# Side-chain recognition between a minibinder and an AhpC/TSA family protein

The target was a bacterial AhpC/TSA family protein.

Target sequence: MSNQNEDKTIFNAPAFDVNLWIDADGNKTNPIELSDFQGKFKVIYCFQSWCLGCHSQGLPALQKMVEALKNKDEVEFLAIQTVFEGHDANTFEKMVETQAKYNLKIPFGHDPGDETTGNRSKILTNYQTGGTPWFIFIDKHDKVVFADFHLNVENAIEFLKTV

Starting binder sequence: MTLEEYRRLLTDGPEAYRKVKRVKREYDRIERKLSPSQRERFLELEAERAPEWIRKGLSAAEIYQEDIAIVREVIAED

This is the structural model for those sequences.
Amino acid sequence: MSNQNEDKTIFNAPAFDVNLWIDADGNKTNPIELSDFQGKFKVIYCFQSWCLGCHSQGLPALQKMVEALKNKDEVEFLAIQTVFEGHDANTFEKMVETQAKYNLKIPFGHDPGDETTGNRSKILTNYQTGGTPWFIFIDKHDKVVFADFHLNVENAIEFLKTV
Amino acid sequence: MTLEEYRRLLTDGPEAYRKVKRVKREYDRIERKLSPSQRERFLELEAERAPEWIRKGLSAAEIYQEDIAIVREVIAED
């Protein structure tokens, strides 16, 4: 049974185009963009605060990766709330609460979309994500090399330590 | 590295991956029935139980199965 098999897995990473960010300490900060991380391997986690699978699977997985790679300067982690539904619940404030809940000391972006994307996340649209939870790996040459709702956390950590 | 090489490195073997996808699909189907208050209740129950799942080393598929059970409990409470 074919599922979501639109696998455009190696392509040039689009810009993020996300305007609302908090830094690793939960403070509002200037917009963060893909060009800020040239030469780094980037791991982007896409979630929505109301997304139950995000809490049960994705956020714990991200926690493990961030902790294991905290001293690896070649790897950058970002989380983005890619809102495509439930805008009244998937708020900027709930994103801030989620960062604190998981003690994730990485930048978080809030991406509710705008009229140009029909109020659906720009990341969802430009990266063609499958919803949430969603992981995106962008290599040092800004190619998207992995995008999926699921990964093996231990395998991902082992791989990321080698980049 | 090729696309296939990244896929092999970052995911489970094919059988385990297919199982996770199947269970996640079932989970998605039933969880979208939850109201906002039921989602809050789900998160409370999951937070209480997840430490034991971690201690037991449950797989991703097994955790989704536990989450499905919680969705059913929350629906039944109402």
């Amino acid at each position: 049974m074919s599922n979501q098999n639109e696998d455009k897995t190696i392509f040039n990473a689009p810009a993020f185009d996300v305007n609302l960010w908090i830094d690793a300490d939960g403070n509002k900060t200037n917009p963060i963009e893909l060009s800020d991380f040239q030469g780094k391997f980037k791991v982007i986690y896409c979630f929505q605060s109301w997304c139950l699978g995000c809490h049960s699977q994705g956020l714990p997985a991200l926690q493990k990766m961030v902790e294991a790679l905290k001293n690896k300067d070649e790897v950058e982690f970002l989380a983005i709330q890619t809102v495509f539904e439930g805008h009244d619940a998937n708020t900027f404030e709930k994103m801030v609460e989620t960062q604190a809940k998981y003690n994730l000391k990485i930048p978080f972006g809030h991406d509710p979309g705008d009229e140009t994307t029909g109020n659906r996340s720009k990341i969802l649209t430009n990266y063609q994500t499958g919803g949430t939870p969603w992981f995106i790996f962008i290599d040092k040459h800004d190619k998207v090399v992995f995008a999926d709702f699921h990964l093996n956390v231990e395998n991902a950590i082992e791989f990321l330590k080698t980049v | 590295m090729t696309l296939e090489e990244y896929r092999r490195l970052l995911t489970d073997g094919p059988e385990a991956y297919r199982k996770v996808k199947r269970v996640k699909r079932e989970y998605d189907r039933i969880e979208r029935k939850l109201s906002p208050s039921q989602r809050e209740r789900f998160l409370e129950l999951e937070a209480e139980r997840a430490p034991e799942w971690i201690r037991k080393g449950l797989s991703a598929a097994e955790i989704y199965q536990e989450d499905i059970a919680i969705v059913r409990e929350v629906i039944a409470e109402d």

All structures and outcomes described here came from computation, and none was measured in an experiment.

## Helix 2 and the loop before it

Round 1 made the substitution K24M in binder helix 2, and the variant scored far below the starting design, which remained the running best. Both lysine and methionine lay against target F149. Since that contact survived, the loss may reflect a role for lysine's charged tip, although no specific bond accounted for it.

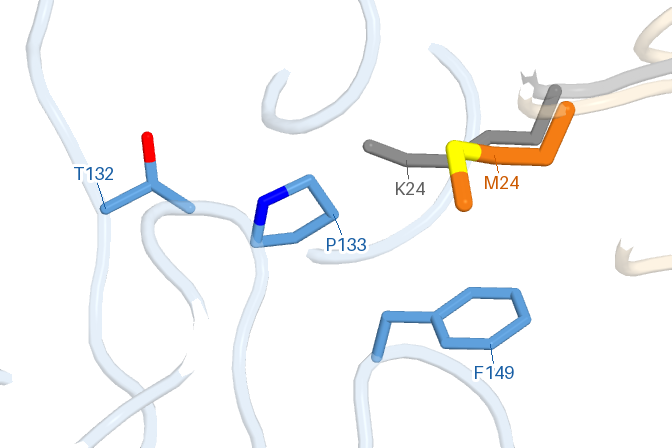
K24M beside target T132, P133 and F149, with the old side chain in gray, the new one in orange and target residues in blue. These views use one predicted model apiece and draw its polar contacts as dashes; the text goes by what most predictions agree on, which may be fewer bonds.

In round 2, E31K, further along the same helix, was predicted to impair binding. The glutamate had only grazed target L52, and the lysine made equally faint contact with target T132. Reversing the charge may have been unfavorable, but such marginal contacts did not explain the result.

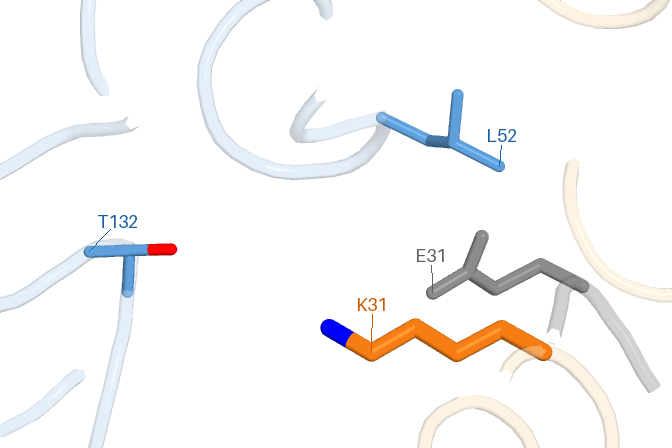
E31K with target L52 and T132.

Round 3 placed D12Y in the binder loop preceding helix 2, and the design ranked far lower. Aspartate had formed hydrogen bonds with target H150 and N152, whereas tyrosine merely rested against them. This polar stretch of target loop appeared to suit a short hydrogen-bond acceptor much better than a bulky ring.

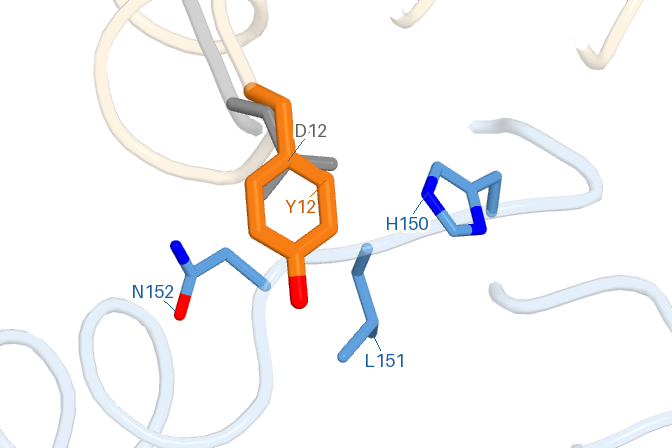
D12Y next to target H150, L151 and N152.

## The target's strands and the F149 loop

The L10V substitution of round 4, in binder helix 1, left the ranking essentially unchanged and was not carried forward. Leucine sat among target F137, F146, A156 and F159, and valine kept these neighbors while adding target L151. The hydrogen bond between the binder backbone and that of target N152 also persisted. This hydrophobic patch seemed to accept either branched aliphatic side chain.

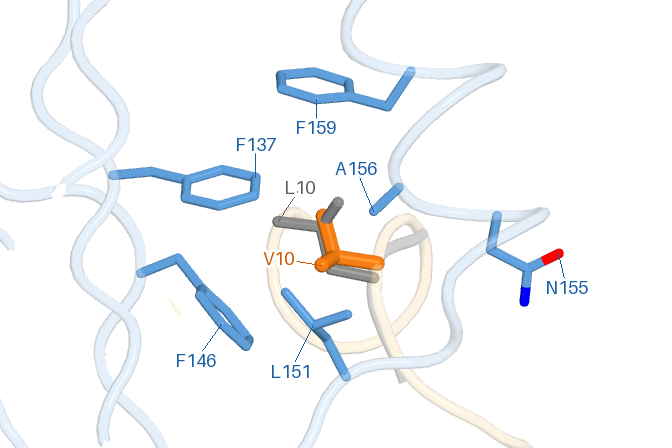
L10V among target F137, F146, L151, N155, A156 and F159.

Round 5 tested V20A in helix 2, which was predicted to diminish binding sharply. Valine had spanned target F149 and H150, but alanine reached only F149. Farther away, binder Y27 and R39 lost their hydrogen bonds to the backbone of target G53 and W50, respectively. Valine's extra bulk probably filled the space against the target's rings and helped seat the rest of the binder.

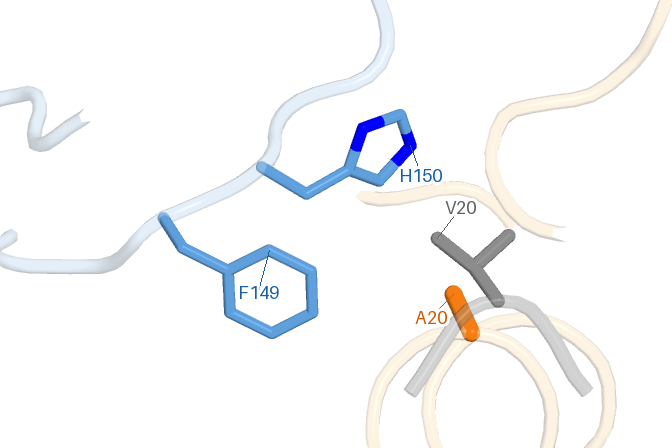
V20A with target F149 and H150.

With Y17K, also in helix 2, round 6 scored below the running best. Tyrosine had hydrogen-bonded to target D148 while lying along D148, F149 and H150. Lysine touched the same residues and formed a salt bridge with D148. Binder D12 gained contacts nearby, but binder V20 parted from target H150, and the backbone of binder T11 lost its bond to target N155. The ion pair apparently could not replace the broad, rigid surface of the ring.

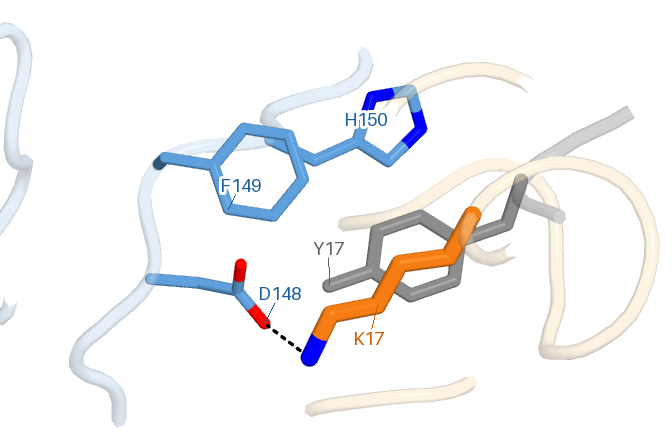
Y17K alongside target D148, F149 and H150.

## Helices 4 and 1 at opposite sides of the site

Round 7 introduced D67L in binder helix 4, and the variant was predicted to bind worse. The aspartate's hydrogen bond to target S56 gave way to simple contact with leucine. A likely cost was covering the serine hydroxyl without offering it a polar partner.

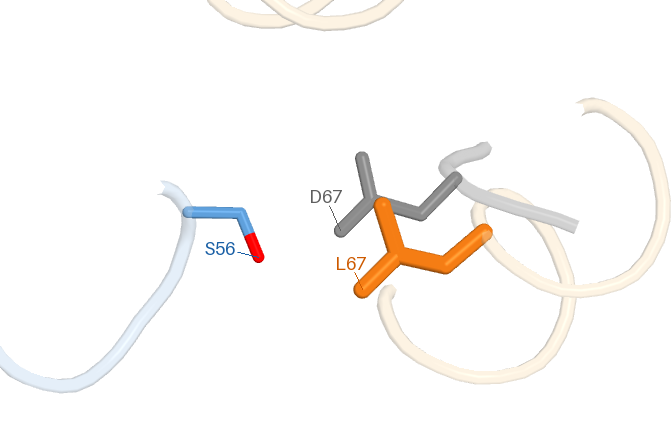
D67L opposite target S56.

In round 8, L10Y in helix 1 ranked lower than the running best. Tyrosine met target F146 and D148, giving up leucine's contacts with target F137, A156 and F159 and the backbone hydrogen bond with N152. The binder shifted on the target, and its L3 left target T9 and I10. Together with the tolerance of valine, this suggested a patch that accommodates compact aliphatic groups but not a long ring with a polar tip.

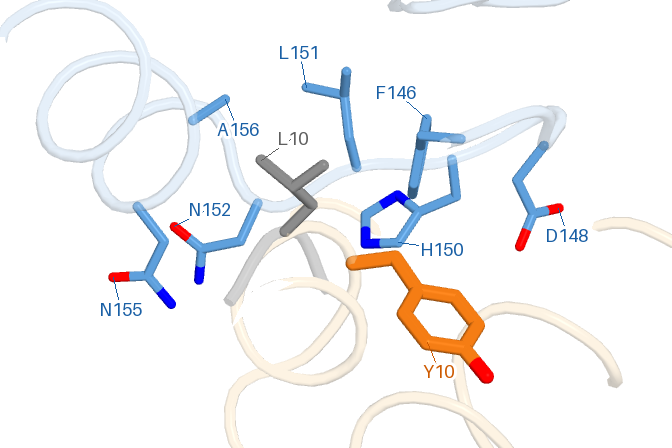
L10Y with target F146, D148, H150, L151, N152, N155 and A156.

Round 9 made Y6L in the same helix; it was predicted to improve binding and became the running best. Leucine touched target V145 and F159, just as tyrosine had. Binder R7 gained a salt bridge with target D148, and binder L9 reached target N155. In exchange, binder L10 lost contact with target F159, and binder T11 and D12 lost hydrogen bonds to target N155 and H150, respectively. Removing the large ring may have let the helix settle more comfortably. The salt bridge was unlikely to be the whole explanation, since it had also appeared in variants that ranked lower.

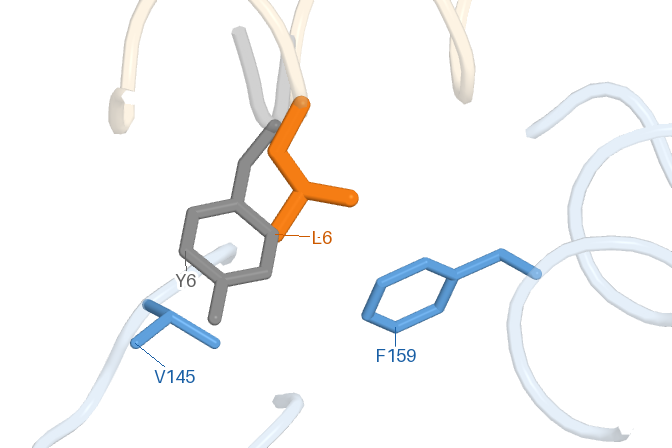
Y6L beside target V145 and F159.

T11S, added to the Y6L design in round 10, scored below it. At the end of helix 1, threonine had leaned on target F146, whereas serine only brushed F146, N152 and N155. Binder D12 recovered its hydrogen bond to target H150, without making up the difference. Threonine's methyl group, which serine lacks, probably supplied useful contact with the phenylalanine.

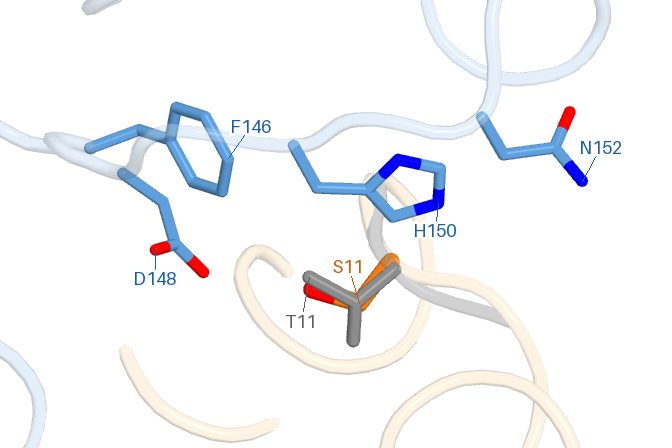
T11S near target F146, D148, H150 and N152.

## Helix 3 and the surface around target L52

Round 11 brought E46Y into binder helix 3, a substitution predicted to boost binding, and it joined Y6L in the running best. Glutamate had touched only target S56. Tyrosine extended across target L52, H55 and S56 and hydrogen-bonded to the backbone of H55. Among other adjustments, binder D67 gained contact with target L52, while binder R39 lost its hydrogen bond to the backbone of target W50. The tyrosine seemed to suit this target helix by combining a broad nonpolar face with a hydrogen-bonding tip.

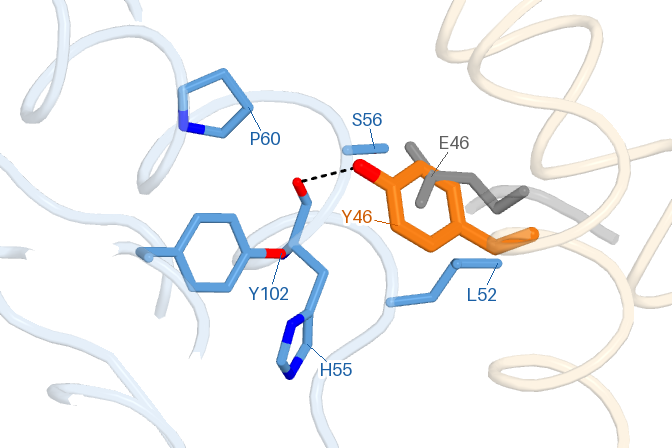
E46Y with target L52, H55, S56, P60 and Y102.

In round 12, L43G, one helical turn away, ranked far lower than the new running best. Leucine had nestled against target W50, L52 and H55, and glycine kept no stable contact. Binder Y46 also lost its hold on target L52 and H55, including the hydrogen bond. The leucine thus appeared both to cover the target and to support its neighbor, and glycine's flexibility may also have weakened the helix.

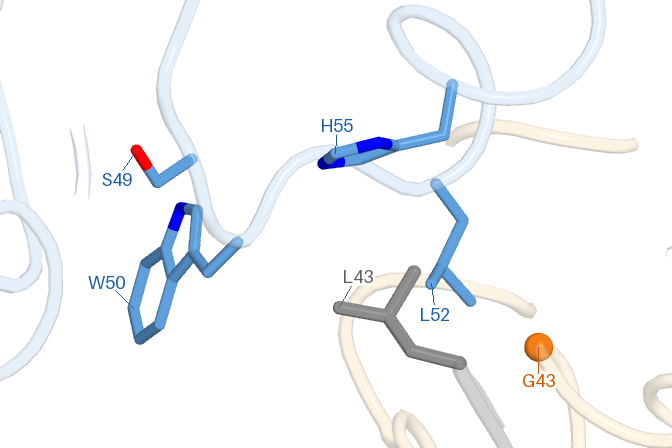
L43G facing target S49, W50, L52 and H55.

## Positions along helices 2 and 1

Round 13 tried R18E in helix 2, which scored about level with the running best and was not retained. Neither arginine nor glutamate made lasting contact with the target, which probably explained why a full charge reversal mattered so little.

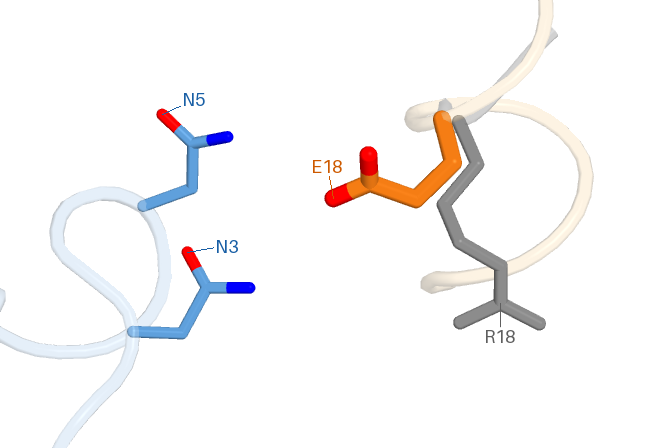
R18E with target N3 and N5.

The K24L variant of round 14 was predicted to bind worse. Leucine preserved the lysine's contact with target F149, but binder L43, Y46 and D67 all lost touch with target L52, even as binder R39 gained contacts there and at target W50. With both methionine and leucine faring worse than lysine, nonpolar contact alone seemed insufficient at this position. A positive charge can interact favorably with an aromatic ring or remain hydrated at an interface edge, though the contacts established neither explanation.

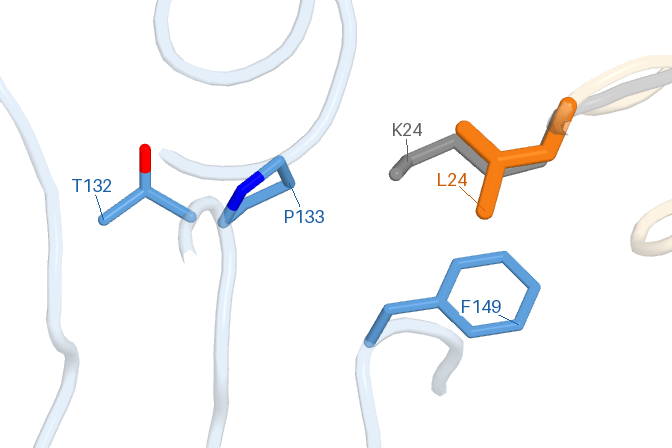
K24L beside target T132, P133 and F149.

In round 15, L6G in helix 1 made no appreciable difference to the ranking, and leucine was kept. Glycine only skimmed target V145 and F146, where leucine had rested on V145 and F159. Binder M1 moved onto those vacated residues, perhaps compensating, while several other helix 1 contacts were lost. The result suggested that the earlier gain at this position owed more to removing tyrosine than to any particular fit of leucine.

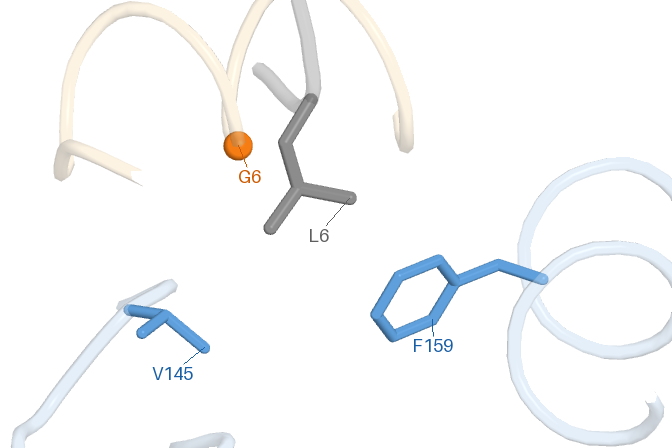
L6G with target V145 and F159.

## The interface as a whole

The best design carried Y6L and E46Y. It scored far above the starting design, and its interface was predicted with confidence.

Final binder sequence: MTLEELRRLLTDGPEAYRKVKRVKREYDRIERKLSPSQRERFLELYAERAPEWIRKGLSAAEIYQEDIAIVREVIAED

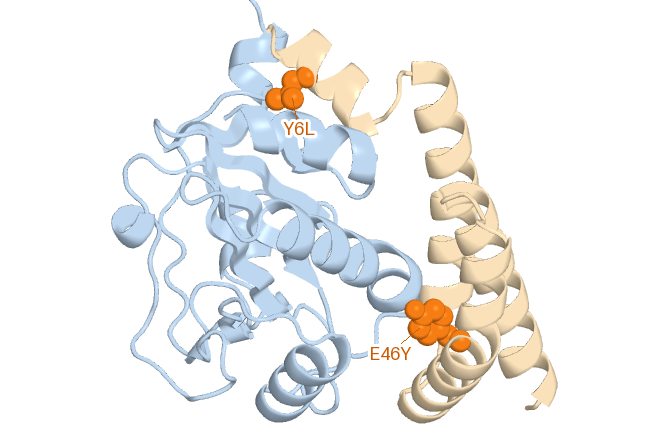
The final complex, with the target in pale blue, the binder in pale orange and the side chains changed by Y6L and E46Y as orange spheres.

Against the target's strands and neighboring helix, the predictions favored compact side chains on binder helix 1: leucine or valine at position 10, and threonine at 11 against target F146. Binder position 6 was less demanding, accepting leucine or glycine. Along target D148 to N152, they favored a hydrogen-bonding aspartate at binder position 12, tyrosine at 17, the bulk of valine at 20 and lysine at 24.

Around target W50 to S56, the preferred binder residues were a hydrophobic leucine at 43, a tyrosine at 46 able to reach the target backbone, and an aspartate at 67 to pair with the serine. The predictions argued against tyrosine at binder positions 6, 10 and 12, against trimming the side chains at 11, 20 and 43, against nonpolar replacements at 24 and 67, and against lysine at 17 or 31.